The starting design is a nanobody directed at a MoaD/ThiS family protein. The structures and outcomes described here are all computed, and none has been measured.

Target sequence: MGQVTFVDETTMGERETGPRLDVAEERLTVRELIRRRMRREEDRRLALKAFTANGLIVLVGDRQVTDLDEEVDLTADTEVTFLRLIPLAGG

Starting nanobody: QVQLQESGGGLVQAGGSLRLSCKASGIAVSTYNTTWYRQAPGKERELVALILIFGNFLTVDSVKGRFTISRDNVQNTVYLEMNNLKPEDTAVYYCNAYEELSGVEYWGQGTQVTVSS

The predicted pose of the binder on its target:
Amino acid sequence: MGQVTFVDETTMGERETGPRLDVAEERLTVRELIRRRMRREEDRRLALKAFTANGLIVLVGDRQVTDLDEEVDLTADTEVTFLRLIPLAGG
Amino acid sequence: QVQLQESGGGLVQAGGSLRLSCKASGIAVSTYNTTWYRQAPGKERELVALILIFGNFLTVDSVKGRFTISRDNVQNTVYLEMNNLKPEDTAVYYCNAYEELSGVEYWGQGTQVTVSS
Repeated sequence: MGQVTFVDETTMGERETGPRLDVAEERLTVRELIRRRMRREEDRRLALKAFTANGLIVLVGDRQVTDLDEEVDLTADTEVTFLRLIPLAGG
Repeated sequence: QVQLQESGGGLVQAGGSLRLSCKASGIAVSTYNTTWYRQAPGKERELVALILIFGNFLTVDSVKGRFTISRDNVQNTVYLEMNNLKPEDTAVYYCNAYEELSGVEYWGQGTQVTVSS
């Protein structure tokens, strides 16, 4: 049995704890973690596309993951963090 | 109670511009993903643009380069800026808010956009 806690973090370091999942798997791919962070398929599709284009930043613990097919160990209550992009001034 | 209120629609000539607003009350725009949909008479509703809480956004190919979606946390509003409008953009435009934490979906009432040739 694995556990994952999703966290959102701003570029200013503010954190919001999101959903916590108990899963039957001990490992999930980064692709599946992104998909489980979201409920709607259109949101999932955009997030996956943004990830592959380096526009959505995902951390497992303190490490940035960059490969959708990488498997992540969930046996230690892993945190998966999504960075929120805060718009900067400038038009 | 949560409400979404669209505004900014109207009649415009081809090549013109409009900016649609989706103003929220009872919920902060920073907590939900926003999708603009449109529905022309006799057609199914179609997604036009989407912005995630993470800041990532897309527009569909048919409006790419002409429409821009954005979020203003101070005004608690999501915008759809529409430029170089074409008659095929004529539709009722709806904003949709989806709050990921709760799984709850909200809809606005829709605003008519009519593009004359």

Residues are numbered sequentially along each chain, without an antibody numbering scheme, and every substitution is in the nanobody.

The nanobody sits over a helical and looped stretch of the target. In CDR2, Leu50, Leu52 and Leu58 gather around target Leu46, while Phe54 rests against target Arg37, Met38, Leu56 and Phe82. The other loops are more polar. Target Arg40 takes hydrogen bonds from the nanobody's Thr35 and Asn96 and a salt bridge from its Glu105, and target Asp43 hydrogen-bonds to Asn33 in CDR1.

## Round 1

With Ser30→Arg, Gly55→Trp and Leu101→Pro, the nanobody is predicted to bind far worse, and no reliable pose emerges. Ser30 had a backbone hydrogen bond to target Arg84, so arginine there may bring like charges together. The other two positions only graze the target, but replacing glycine or introducing proline can distort a loop.

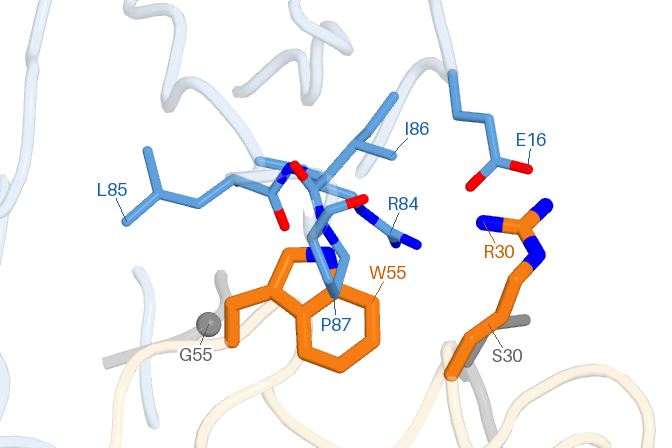
Gly55→Trp and Ser30→Arg near target Arg84 and Leu85, overlaid on the earlier pose, with old side chains gray, new ones orange and target residues blue. These views use one predicted model apiece and draw its polar contacts as dashes; the text goes by what most predictions agree on, which may be fewer bonds.

## Round 2

Ala28→Thr, Leu52→Asn and Glu100→Arg together underperform badly in silico. No dependable pose is found, so the explanation rests on the old contacts. Leu52 lay against target Asp43, Leu46 and Ala47, a partly greasy patch that asparagine would cover poorly. Glu100 hydrogen-bonded with target Arg39, where a positive charge may be unwelcome. Ala28 had no lasting contact.

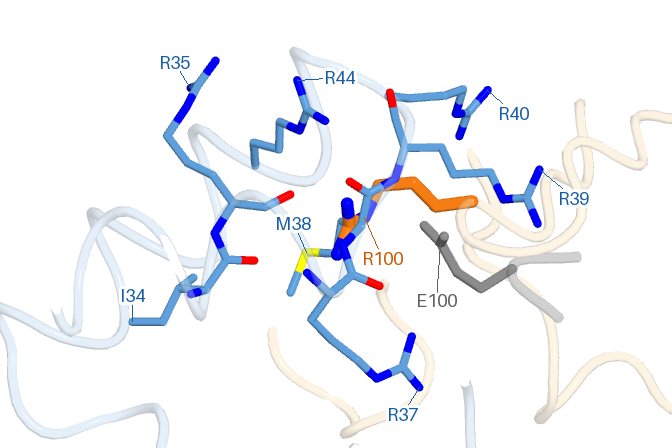
Glu100→Arg, overlaid on the earlier pose, beside target Met38, Arg39 and Arg40.

## Round 3

Predicted affinity falls steeply with Thr35→Leu, Asn56→Arg and Leu101→Pro, and the complex cannot be placed with confidence. Leucine cannot reproduce Thr35's hydrogen bond to target Arg40. Arginine may be too long to replace Asn56, which lay against target Ala50 and bonded to the backbone of target Gly55.

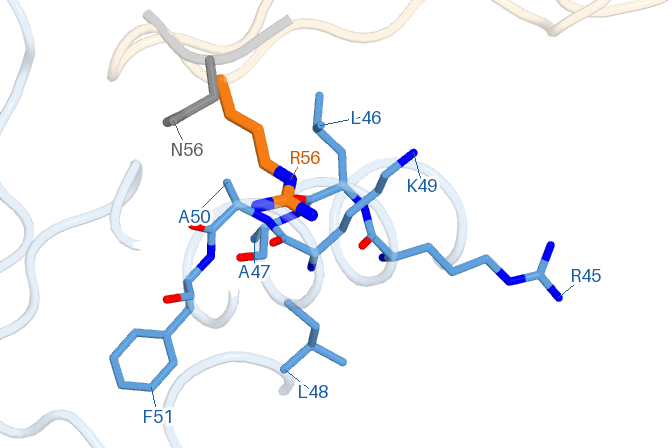
Asn56→Arg, overlaid on the earlier pose, near target Leu46, Ala47 and Ala50.

## Round 4

The combination of Leu52→Phe, Asn96→Ser and Ser102→Leu is predicted to be very harmful. The pose becomes uncertain. A rigid ring may crowd the target helix at Leu46 and Ala47, and serine may be too short to keep Asn96's hydrogen bond to target Arg40.

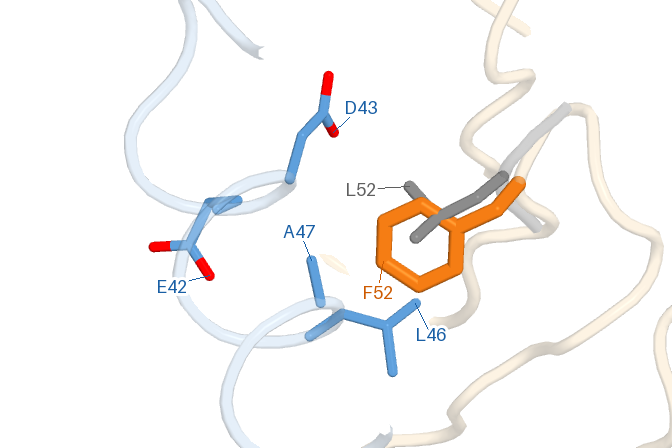
Leu52→Phe, overlaid on the earlier pose, facing target Asp43, Leu46 and Ala47.

## Round 5

A variant carrying Asn56→Leu, Glu100→Val and Leu101→Tyr is predicted to bind much worse. It has no convincing pose. Two polar side chains become hydrocarbons, unable to donate or accept hydrogen bonds, which may undo the links to target Gly55 and Arg39.

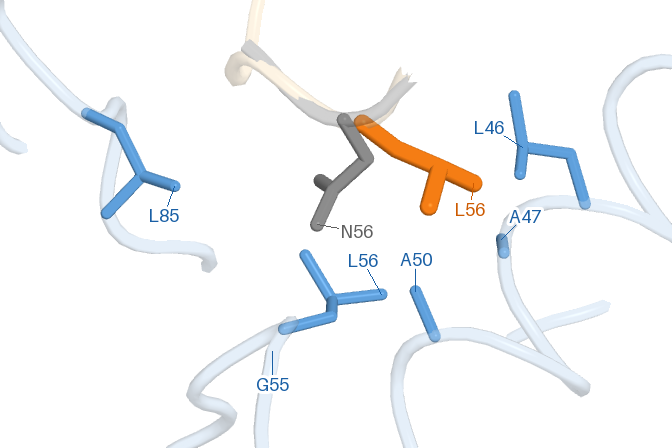
Asn56→Leu, overlaid on the earlier pose, near target Ala50, Gly55 and Leu56.

## Round 6

Leu52→Phe, Leu58→Met and Tyr98→Phe send predicted affinity sharply down, leaving no trustworthy pose. The first two reshape the contact with target Leu46, and the third removes a hydroxyl beside target Arg39 and Arg40. Phe52 also appears in round 4, which makes it a suspect, though neither round isolates it.

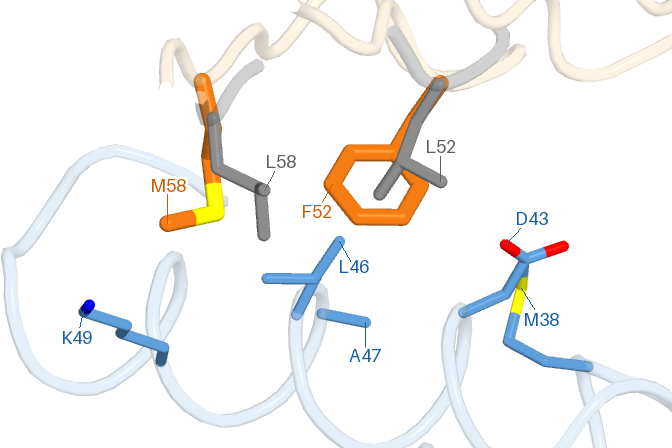
Leu52→Phe and Leu58→Met with target Asp43, Leu46, Ala47 and Lys49.

## Round 7

With Leu52→Ile and Ser102→Ala, the variant outperforms the starting design in silico. Ile52 keeps the contacts with target Asp43, Leu46 and Ala47 and also reaches target Met38. Isoleucine matches leucine in size but branches closer to the backbone, which may suit this surface better. Ala102 merely brushes target Arg39, as serine did, although its share of the gain is unknown.

Two backbone hydrogen bonds disappear, from Ser30 to target Arg84 and from Phe54 to target Leu85, so neither seems essential. Both substitutions carry forward in the best design so far.

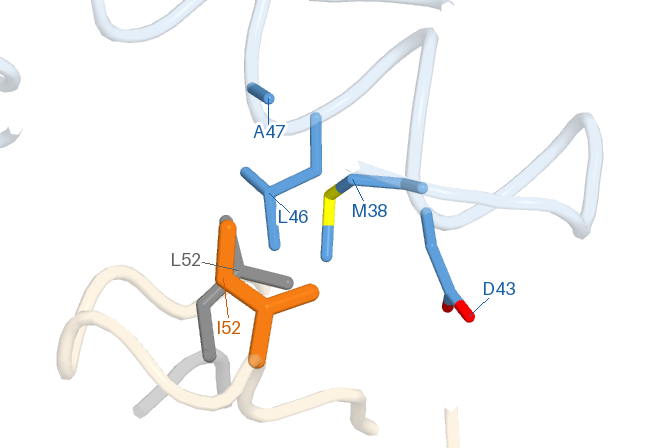
Leu52→Ile among target Met38, Asp43, Leu46 and Ala47.

## Round 8

Ile52→Tyr, Ile53→Asp and Ala102→Glu are predicted to bind far worse than the best design so far, and yield no reliable pose. Tyrosine puts another large ring against the helix around target Leu46. The two acids land at positions that graze target arginines, but any attraction fails to rescue the variant.

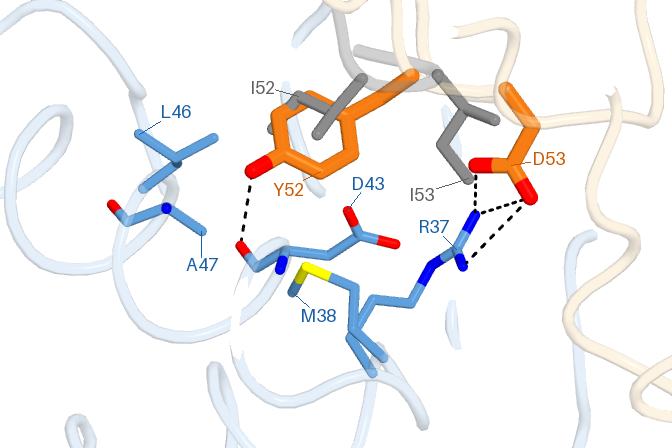
Ile52→Tyr and Ile53→Asp near target Arg37, Met38, Asp43 and Leu46.

## Round 9

The pair Tyr98→Asp and Gly103→Pro underperforms heavily in silico, with the pose left unresolved. Tyr98 offered a broad face to target Arg39 and Arg40, which aspartate cannot supply despite its complementary charge. Proline may also restrict CDR3 where glycine let it bend.

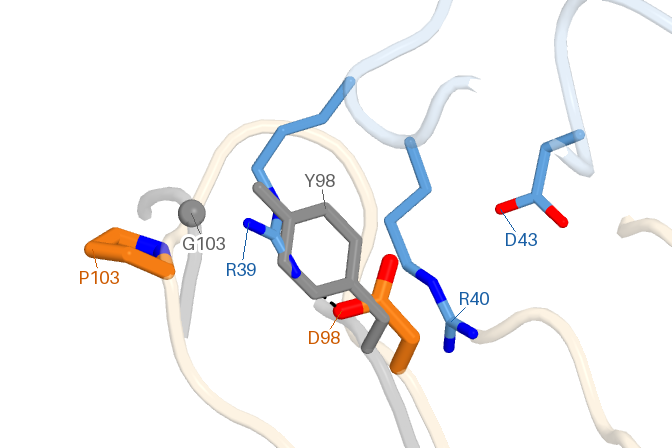
Tyr98→Asp and Gly103→Pro beside target Arg39, Arg40 and Asp43.

## Round 10

Predicted affinity drops a long way with Phe54→Lys and Glu105→Asp. The nanobody docks differently, with Lys54 against target Met12 and Asp105 against target Pro87. Both the aromatic contact around target Leu56 and Phe82 and the salt bridge to target Arg40 are gone, and either loss could unseat the original pose.

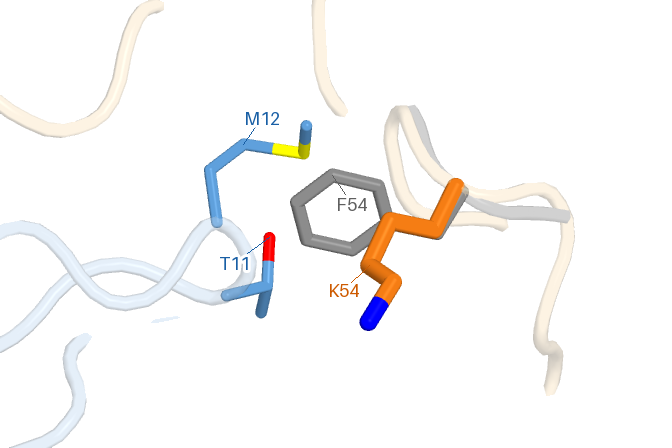
Phe54→Lys near target Thr11 and Met12, with the two designs superimposed.

## Round 11

Phe54→Leu with Glu105→Tyr is predicted to be strongly harmful, and no pose is well supported. Leucine stays hydrophobic but offers less surface than phenylalanine to target Met38, Leu56 and Phe82. Uncharged tyrosine cannot form the salt bridge with target Arg40.

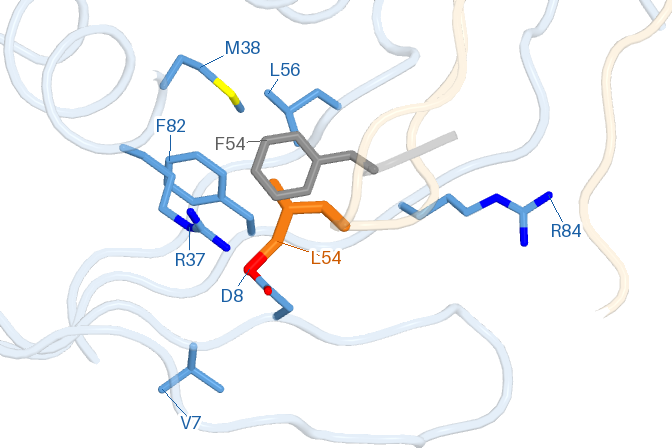
Phe54→Leu among target Arg37, Met38, Leu56 and Phe82.

## Round 12

The variant with Thr35→His, Phe54→Trp and Leu101→Thr is predicted to bind better than the best design so far. His35 keeps the hydrogen bond to target Arg40, lies against that residue and adds a bond to target Asp43. Its ring can both donate and accept, which suits this mixed-charge spot. Trp54 retains the packing partners of phenylalanine and also touches and hydrogen-bonds to target Asp8, presumably through its ring NH.

Position 101 loses a backbone hydrogen bond to target Arg39, and Ile52 no longer reaches target Met38. The gain plausibly comes from positions 35 and 54, but cannot be apportioned. All three substitutions carry forward.

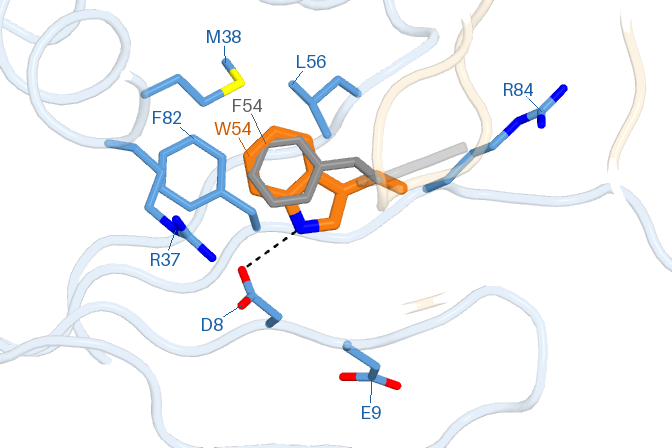
Phe54→Trp with target Asp8, Arg37, Met38, Leu56 and Phe82.

## Round 13

Combining Trp54→Phe with Glu100→Arg makes predicted affinity fall sharply. In a different pose, Phe54 meets target Ile57, Leu59 and Gln64, while Arg100 forms salt bridges with target Glu9 and Asp62. Phenylalanine was compatible with the original site earlier, so the charge reversal is the likelier cause of the move.

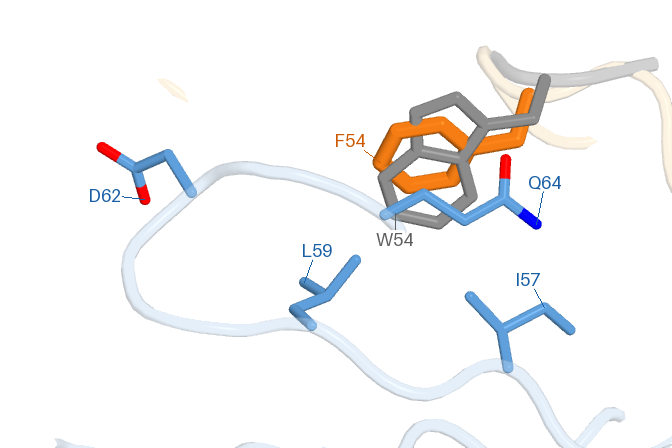
Trp54→Phe near target Ile57, Leu59 and Gln64, with the two designs superimposed.

## Round 14

His35→Thr, Tyr98→Lys and Glu100→Arg underperform by a wide margin in silico. The nanobody again relocates. Thr35 has no lasting contact, Lys98 bonds to the backbone of target Met12, and Arg100 pairs with target Glu9 and Asp62. Two new positive charges in CDR3 are probably a poor match for target Arg39 and Arg40.

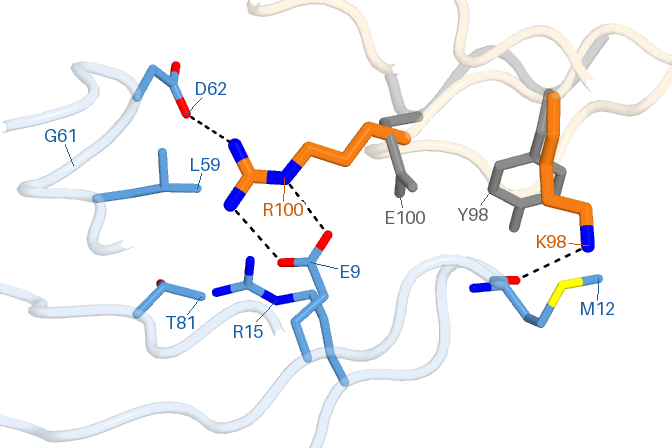
Glu100→Arg and Tyr98→Lys near target Glu9, Met12 and Asp62, with the two designs superimposed.

## Round 15

With Ile52→Asn and Glu100→Lys, the nanobody is predicted to bind much worse. Asn52 touches only target Leu46, giving up target Asp43 and Ala47. Lys100 leaves target Met38 and Arg39 for a salt bridge with target Asp8, close to the like charge of target Arg37. His35 also loses its hold on target Arg40, and new hydrogen bonds elsewhere apparently do not compensate.

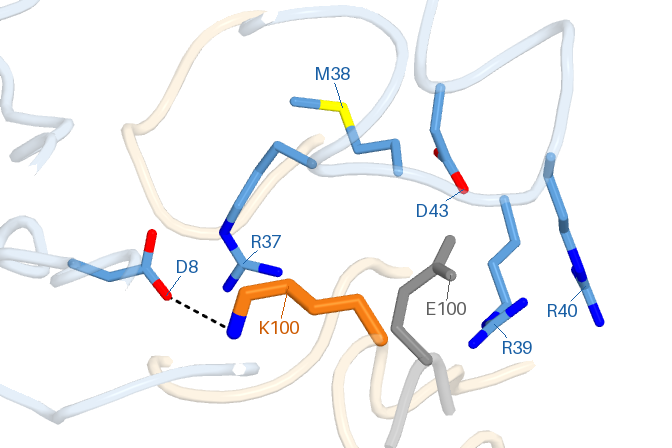
Glu100→Lys with target Asp8, Arg37, Met38 and Arg39.

## Round 16

Taken together, Gly55→Arg, Asn56→Arg and Leu58→Pro are predicted to be severely harmful. No credible pose remains. Arginine at position 55 would sit near target Arg84, Asn56's bond to the target backbone is put at risk, and proline may disrupt the strand that presents Leu58 to target Leu46.

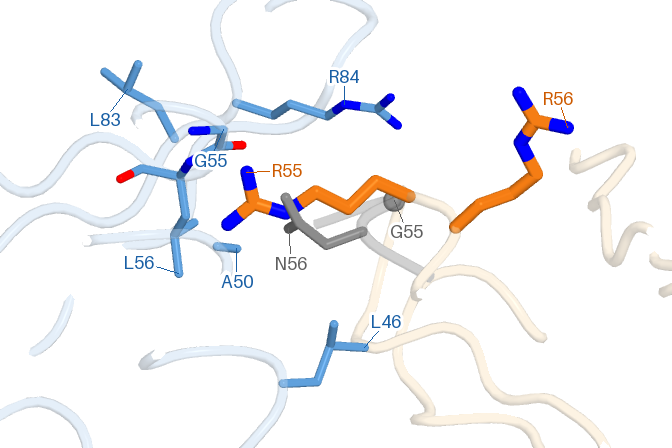
Asn56→Arg and Gly55→Arg, overlaid on the earlier pose, near target Leu46, Ala50 and Arg84.

## Round 17

Predicted affinity falls far with Ile53→Tyr, Asn56→Thr and Tyr98→Glu. The pose shifts, bringing Tyr53 to target Pro19 and Thr56 to target Asp8, away from target Leu46 and Ala50. Glu98 does gain a salt bridge with target Arg40, but Asn33 lets go of target Asp43 and His35 loses its hydrogen bond to target Arg40. The new ion pair seems not to repay those losses.

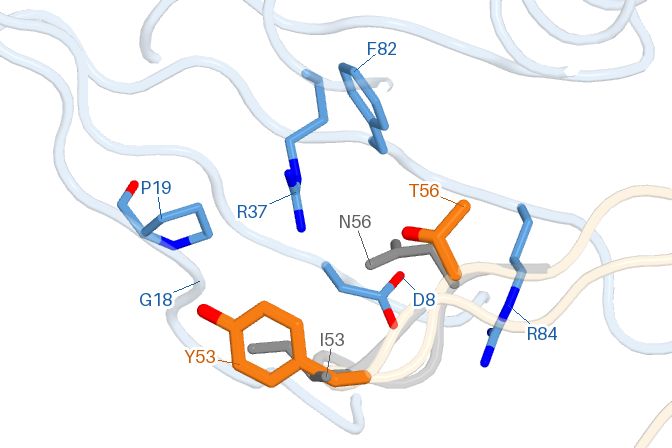
Asn56→Thr and Ile53→Tyr near target Asp8 and Pro19, with the two designs superimposed.

## Round 18

Trp54→Met plus Leu58→Ile greatly underperforms in silico and gives no dependable pose. Methionine lacks both the flat ring and the hydrogen-bond donor that tryptophan presented around target Phe82 and Asp8. The subtler change beside target Leu46 may also contribute.

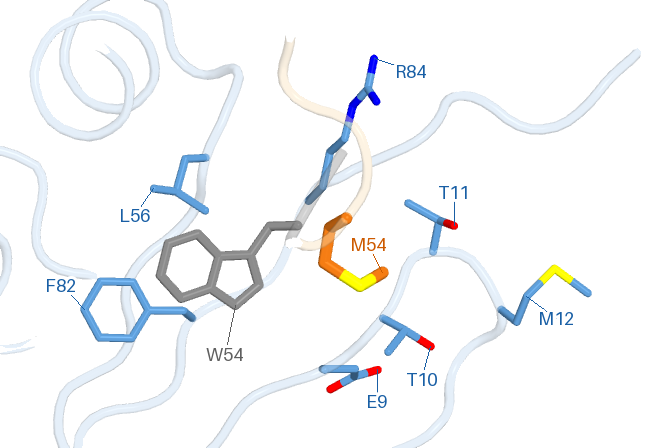
Trp54→Met, overlaid on the earlier pose, near target Leu56, Phe82 and Arg84.

## Round 19

The set Ile53→Pro, Gly55→Thr and Asn96→Met is predicted to bind far worse. Pro53 and Thr55 hardly touch the target, but they flank Trp54 and may reshape its loop. Met96 rests against target Arg40 without asparagine's hydrogen bond. The pose shifts, and Asn33 again loses target Asp43.

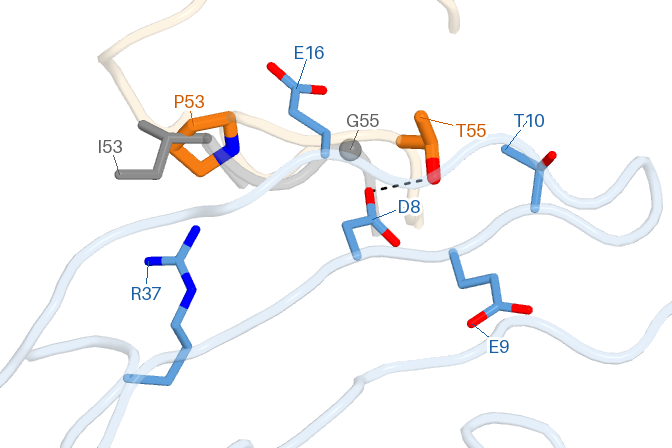
Gly55→Thr and Ile53→Pro near target Asp8, Glu16 and Arg37, with the two designs superimposed.

## The final design and what the target wants

The best design overall comes from round 12 and carries Thr35→His, Leu52→Ile, Phe54→Trp, Leu101→Thr and Ser102→Ala. It is predicted to bind far better than the start, with moderate confidence in the modelled interface.

Final nanobody: QVQLQESGGGLVQAGGSLRLSCKASGIAVSTYNTHWYRQAPGKERELVALIIIWGNFLTVDSVKGRFTISRDNVQNTVYLEMNNLKPEDTAVYYCNAYEETAGVEYWGQGTQVTVSS

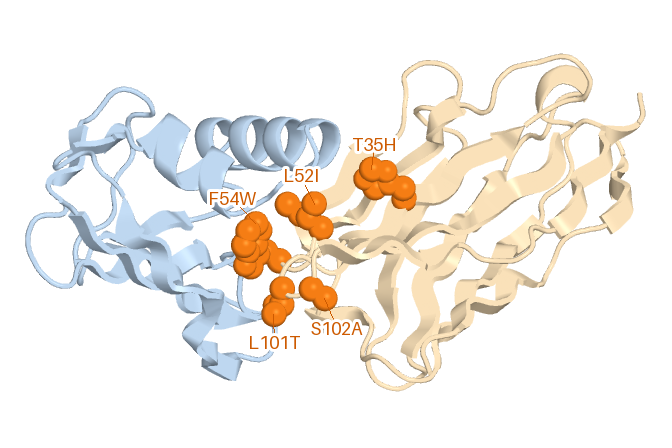
The whole final complex, with the target pale blue, the nanobody pale orange and side chains that differ from the start as orange spheres.

Every round changes several residues, so preferences at single positions remain inferences. In CDR2, the predictions favor a large aromatic at position 54, with tryptophan covering target Arg37, Met38, Leu56 and Phe82 while bonding to target Asp8. They favor aliphatic side chains at 50, 52 and 58 around target Leu46, with isoleucine at 52. Gly55 is best kept, as is Asn56 with its bond to the target backbone.

Around target Arg39, Arg40 and Asp43, the predictions favor a polar network from the nanobody: Asn33, His35 and Asn96 for hydrogen bonds, Tyr98 for packing and Glu105 for the salt bridge. Glu100 belongs in this group despite lying near the like charge of target Asp43.

They disfavor positive charges at nanobody positions 98 and 100, aromatic or polar residues at 52, non-aromatic residues at 54, and prolines introduced into CDR2 or CDR3. New salt bridges appear to be a poor trade when they come at the expense of the existing pose or its contacts.